# Substitutions in an antibody Fv against a cyclophilin-like domain

The surface covered by this antibody Fv was a patch of β-strands and their surrounding loops on a cyclophilin-like domain-containing protein from Gammaproteobacteria. The strands presented aromatic and aliphatic side chains among polar and charged ones, while the loops were mostly polar.

Target sequence: MKVNMKVNQQVYRIELSDTPAARAFAQTLPVTLKMDDLNRNEKFAELAQALPTREARAGTIHAGDIMLYGTQTLVVFYQTFSSDYRYTPLGKIVAPDGLEAGLGEGTAEVTFY

Starting design: VH: QVQLQESGPGLVKPSETLSLTCTVSGFSVTSDPWHWVRQAPGKGLEWLGVIFPQGDVEYNTPFTSRLTISVDTSKNQFSLKLSSVTAADTAVYYCARFNPFGVHHWGQGTLVTVSS VL: EIVLTQSPDFQSVTPKEKVTITCRASQSIRRRLHWYQQKPDQSPKLLIKHASKLASGIPSRFSGSGSGTDFTLTINSLEAEDAATYYCQQSLTEILTFGQGTKLEIK

All structures and binding changes described here were predicted by computation, and none was observed in an experiment. Each mutant was made from the best design so far and compared with it. Residues are numbered sequentially along each chain.

## 1. Heavy-chain P100V

Heavy-chain P100V, in CDR-H3, gave a predicted loss and was dropped. Valine lay against target Y69 and Y85 as proline had, but the hydrogen bond from light-chain E94 to target Y69 disappeared. The rigid proline ring may have helped hold these neighbors in register.

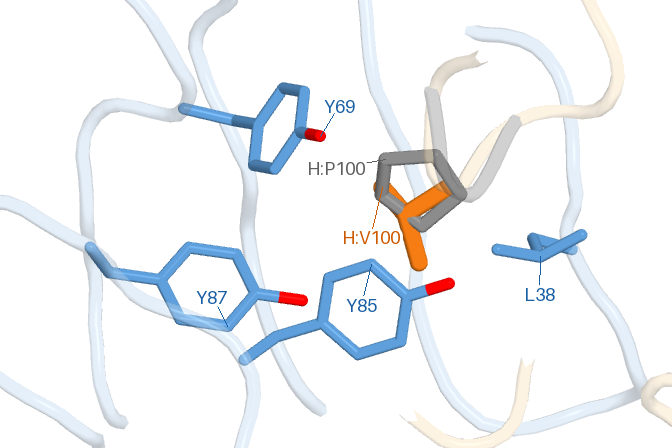
Heavy-chain P100V, with the old side chain in gray, the new one in orange and target L38, Y69, Y85 and Y87 in blue. Throughout, dashed lines are the polar contacts of just the one model drawn; the description keeps to bonds found in a majority of the models.

## 2. Heavy-chain N99T

The adjacent substitution, heavy-chain N99T, led to a predicted loss. Threonine kept asparagine's contact with target Y69, yet light-chain E94 again lost its hydrogen bond to that tyrosine. A side chain branching close to the backbone may have disturbed the local geometry.

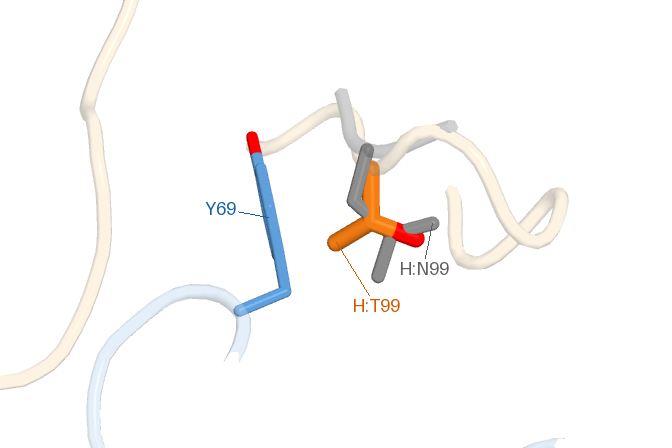
Heavy-chain N99T beside target Y69.

## 3. Heavy-chain P53Y

With heavy-chain P53Y, in CDR-H2, predicted binding was essentially unchanged, and proline stayed. Proline had rested against target E55, G70 and T71, whereas tyrosine only grazed target T53. Heavy-chain Q54 stopped packing against target E55, and hydrogen bonds from heavy-chain S31 to target T71 and light-chain S91 to target Y85 vanished. The contacts did not explain why this cost so little.

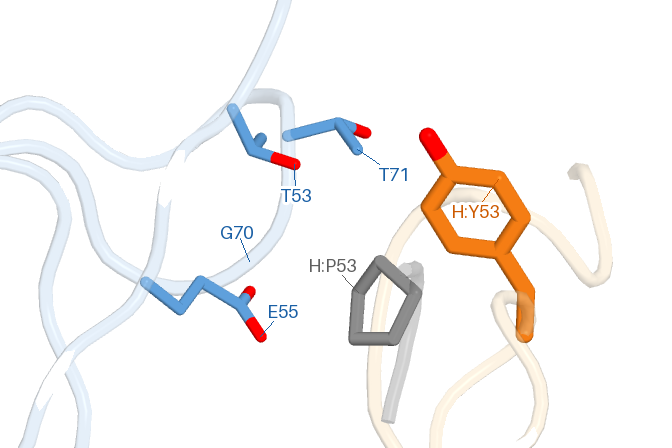
Heavy-chain P53Y with target T53, E55, G70 and T71.

## 4. Heavy-chain F52G

Removing a CDR-H2 ring through heavy-chain F52G produced a predicted loss. Phenylalanine had lain against target R86, and glycine made no lasting contact. Heavy-chain Q54 gained a hydrogen bond to target T53, while light-chain S91 lost one to target Y85. Aromatic rings pair well with arginine's flat charged group, so the missing ring was a likely cause.

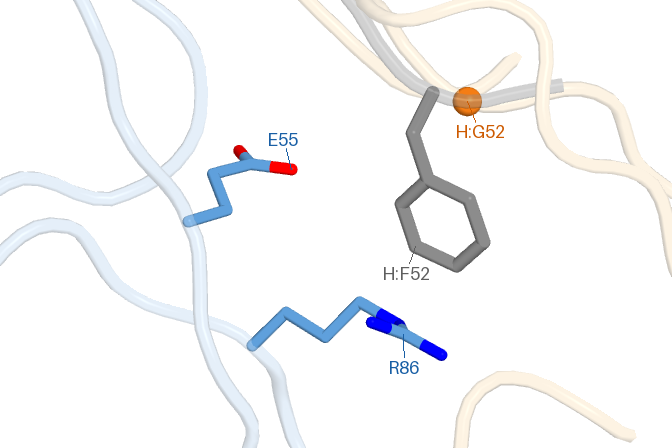
Heavy-chain F52G near target E55 and R86.

## 5. Heavy-chain P33F

Heavy-chain P33F, in CDR-H1, caused a large predicted loss. Proline had sat against target Y69, but the mutant could not be placed reliably on the target, leaving its contacts unknown. Phenylalanine may have been too bulky for the site.

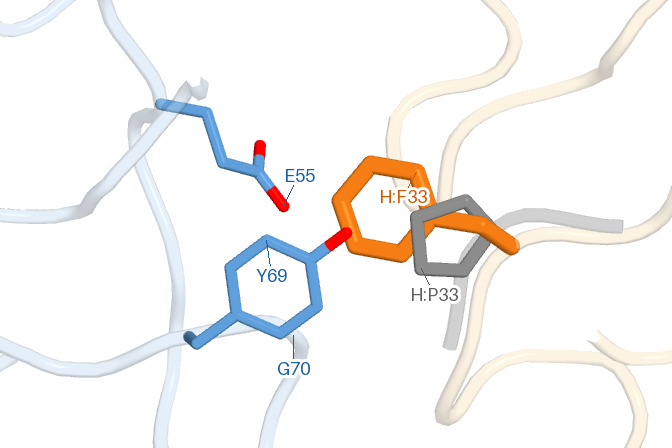
Heavy-chain P33F with target E55, Y69 and G70.

## 6. Heavy-chain F101Y

Heavy-chain F101Y, in CDR-H3, brought a predicted gain and became the best design so far. Tyrosine preserved phenylalanine's contacts with target L38, F44, Y69, T73 and V75, and also reached target E42 and Y87, hydrogen bonding to both. The added hydroxyl apparently satisfied polar groups bordering a largely hydrophobic patch without sacrificing the fit of the ring.

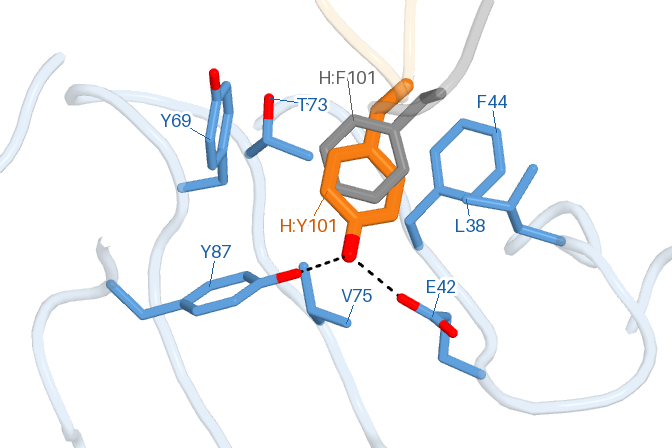
Heavy-chain F101Y among target L38, E42, F44, Y69, T73, V75 and Y87.

## 7. Heavy-chain N99R

Heavy-chain N99R made no appreciable difference to predicted binding and was not kept. Arginine gave up asparagine's contact with target Y69 for a salt bridge to target E46 and a hydrogen bond to target T73. Heavy-chain Q54 also bonded to target T53. The lost packing and the cost of ordering a long, charged side chain may have offset these additions.

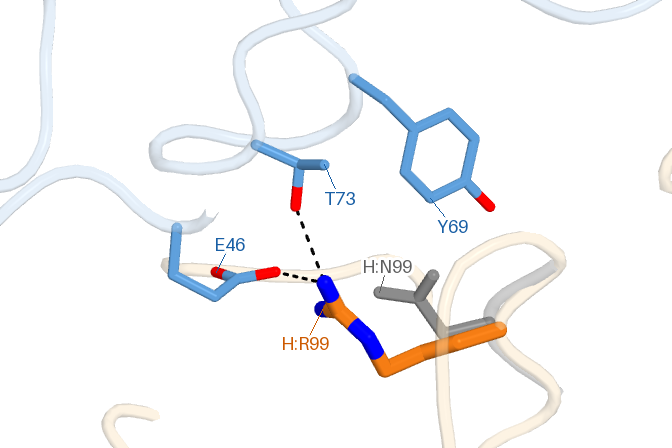
Heavy-chain N99R with target E46, Y69 and T73.

## 8. Heavy-chain P33S/Y101W

The double mutant, heavy-chain P33S/Y101W, showed a large predicted loss. Serine only brushed target Y69, as proline did in the best design so far. Tryptophan retained the hydrophobic contacts and a hydrogen bond to target E42, but no longer packed against E42 or engaged target Y87. Heavy-chain N99 also lost contact with target Y69. A looser CDR-H1, an oversized CDR-H3 ring or both could have been responsible.

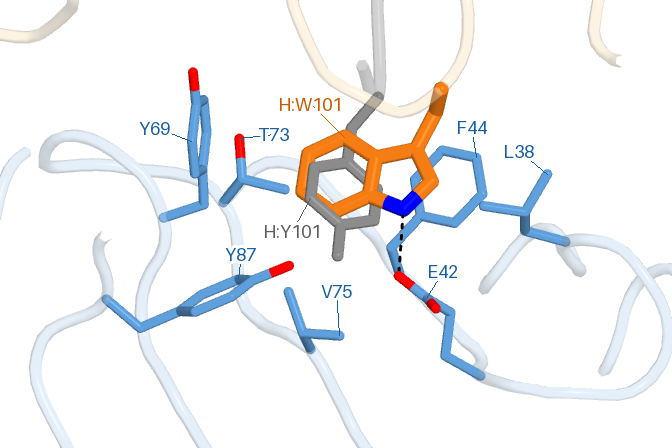
Heavy-chain Y101W among target L38, E42, F44, Y69, T73, V75 and Y87.

## 9. Heavy-chain S31L

In CDR-H1, heavy-chain S31L resulted in a predicted loss. Leucine still touched target T71 but could not reproduce serine's hydrogen bond to it, and heavy-chain P53 lost contact with target E55. This polar loop seemed to suit a small hydroxyl better than a larger hydrocarbon.

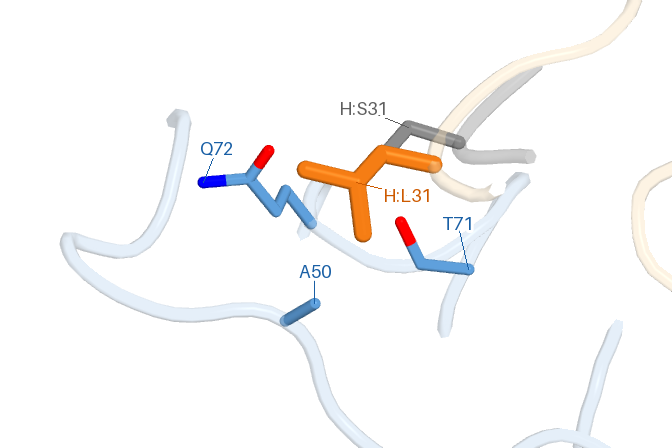
Heavy-chain S31L near target A50, T71 and Q72.

## 10. Heavy-chain P53V/Q54E

Together, heavy-chain P53V/Q54E yielded a predicted gain, and both CDR-H2 substitutions were carried forward. Valine lay against target E55, as proline had. Glutamine had contacted only target R54, whereas glutamate ran along target T53, R54 and E55, hydrogen bonding to T53 and to the backbone of R54 and E55. A carboxylate readily accepts bonds from hydroxyls and backbone amides, which may have outweighed the nearby negative charge of target E55. Neither substitution was tested alone, so the credit could not be divided.

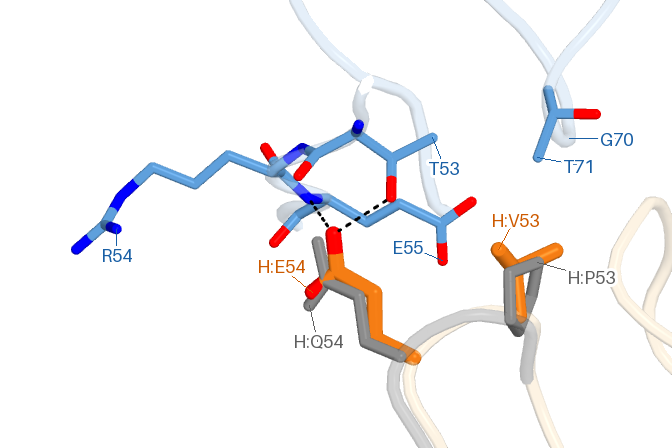
Heavy-chain P53V/Q54E with target T53, R54, E55, G70 and T71.

## 11. Light-chain T93S

Light-chain T93S, in CDR-L3, was a predicted gain and joined the best design so far. Serine touched target D84 just as threonine had. Elsewhere, light-chain S91 gained a hydrogen bond to target Y85, and heavy-chain V53 met target T53. Removing the methyl group may have let the loop settle, although the direct contact offered no explanation.

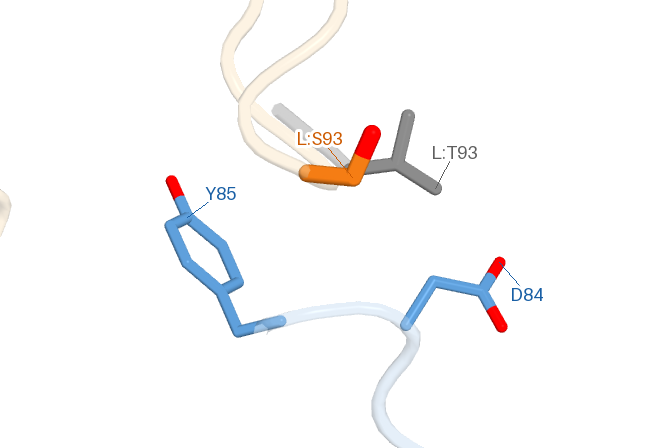
Light-chain T93S beside target D84 and Y85.

## 12. Light-chain E94D

Shortening the neighboring acid with light-chain E94D left predicted binding about level, so glutamate remained. Aspartate kept the hydrogen bond to target Y69 and the contact with target Y85, but not the bond to the backbone of target R86. The contacts gained with light-chain T93S also disappeared, suggesting that they mattered little by themselves. Preserving the bond to target Y69 may have been enough.

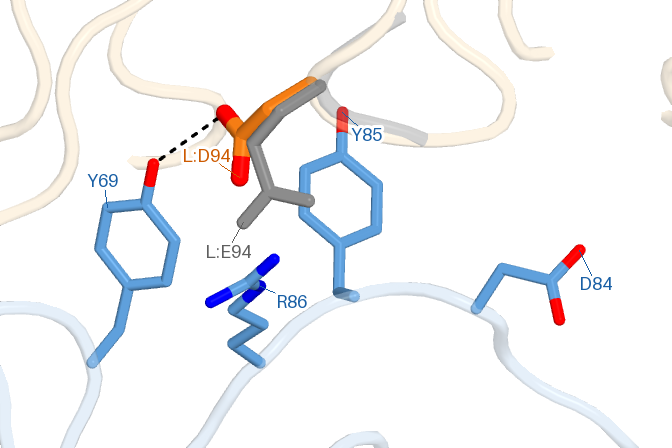
Light-chain E94D with target Y69, D84, Y85 and R86.

## 13. Heavy-chain P33F

Made in the updated design, heavy-chain P33F gave a large predicted loss, as it had earlier. Phenylalanine kept proline's contact with target Y69 and added target E55, while heavy-chain S31 gained a backbone hydrogen bond to target T71. However, heavy-chain V53 and E54 both stopped packing against target T53. The ring may have crowded CDR-H2, or CDR-H1 may have depended on proline for its shape.

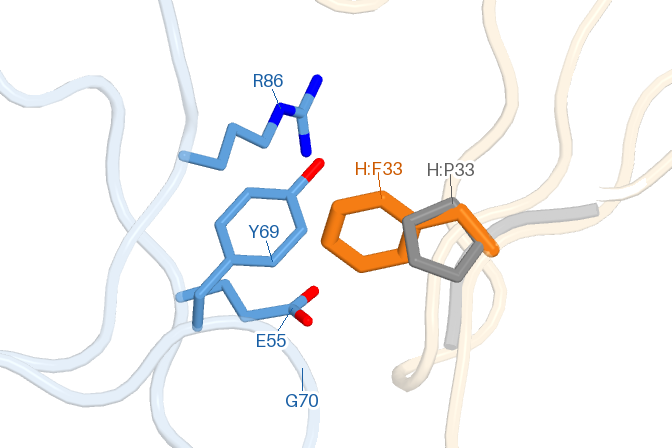
Heavy-chain P33F near target E55, Y69, G70 and R86.

## 14. Light-chain S93P

For light-chain S93P, the result was a large predicted loss. Proline touched target D84 as serine had, and heavy-chain E54 no longer sat close to the like charge of target E55, so the contacts did not account for the outcome. Proline restricts the backbone and lacks an amide hydrogen, either of which might have strained CDR-L3.

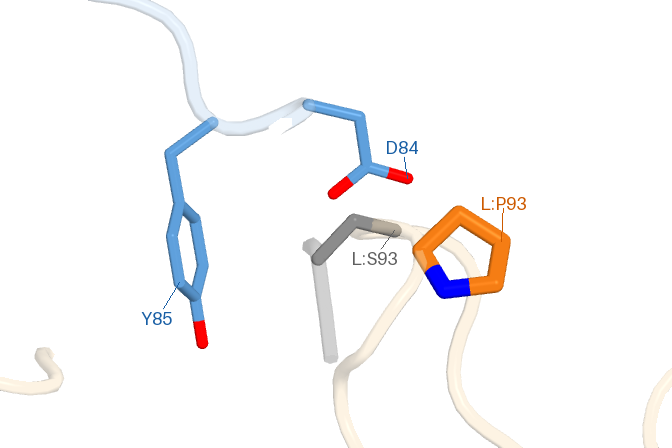
Light-chain S93P beside target D84 and Y85.

## 15. Light-chain E94M

Light-chain E94M came out as a predicted loss. Methionine stayed against target Y85 but lacked glutamate's hydrogen bonds to target Y69 and the R86 backbone. It instead touched target D84 and made a backbone hydrogen bond there, and light-chain S93 also bonded to D84. Bonds from light-chain R30 to the target S82 backbone and light-chain S91 to target Y85 were lost. Since aspartate had been tolerated, the missing carboxylate at target Y69 was a plausible cause.

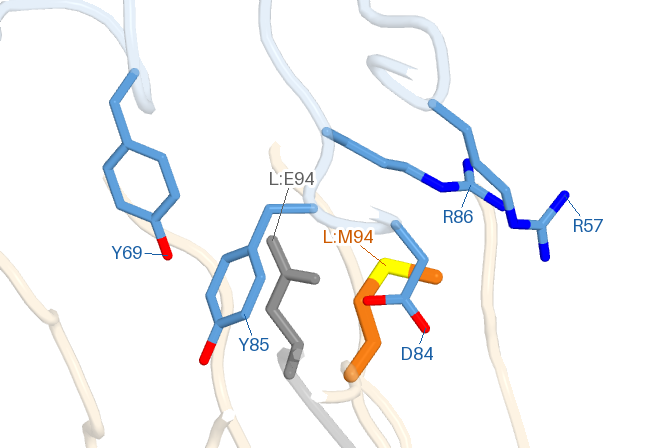
Light-chain E94M with target R57, Y69, D84, Y85 and R86.

## 16. Light-chain R31Y

Light-chain R31Y, in CDR-L1, was predicted to be roughly neutral and was not retained. Arginine had only skimmed target N39, and tyrosine made fuller contact with it. Meanwhile, light-chain R30 lost its hydrogen bond to the backbone of target S82, so the changes may have canceled out.

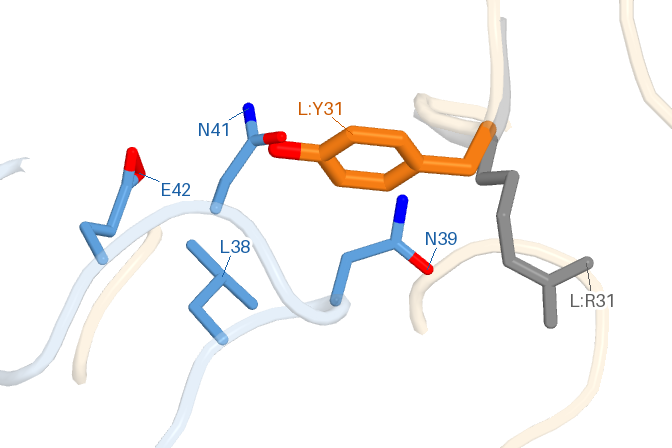
Light-chain R31Y near target L38, N39, N41 and E42.

## The final design

The best design overall combined heavy-chain P53V/Q54E/F101Y with light-chain T93S. It showed a large predicted gain over the starting design, and its interface was modeled with confidence.

Final design: VH: QVQLQESGPGLVKPSETLSLTCTVSGFSVTSDPWHWVRQAPGKGLEWLGVIFVEGDVEYNTPFTSRLTISVDTSKNQFSLKLSSVTAADTAVYYCARFNPYGVHHWGQGTLVTVSS VL: EIVLTQSPDFQSVTPKEKVTITCRASQSIRRRLHWYQQKPDQSPKLLIKHASKLASGIPSRFSGSGSGTDFTLTINSLEAEDAATYYCQQSLSEILTFGQGTKLEIK

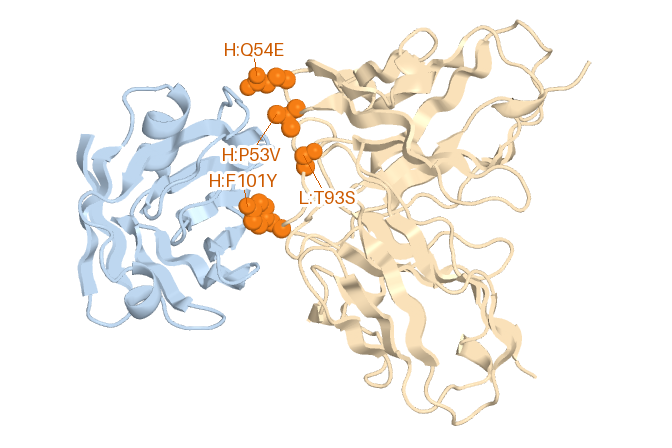
The whole final complex, with the target in pale blue, the binder in pale orange and side chains that differ from the start as orange spheres.

## What this target wants from a binder

On the strands, the predictions favored tyrosine at heavy-chain 101, with its ring on the hydrophobic patch and its hydroxyl reaching target E42 and Y87. They also favored an acid at light-chain 94, supported by heavy-chain P100: every mutant seen to lose that acid's hydrogen bond to target Y69 had a predicted loss.

Along the target's loops, the preferred residues were small serines at heavy-chain 31 and light-chain 93, and the heavy-chain V53/E54 pair against target T53 to E55. Target R86 was best met by the ring of heavy-chain F52. Heavy-chain D56 and E58 formed salt bridges to that arginine, and E58 also to target R57, but neither was varied.

The predictions argued against replacing heavy-chain P33 or P100, and against leucine at heavy-chain 31, glycine at heavy-chain 52, threonine at heavy-chain 99, proline at light-chain 93 and methionine at light-chain 94. New contacts with target E46 or N39 brought no net predicted gain. Overall, the predictions favored modest substitutions that preserved existing packing while adding hydrogen bonds.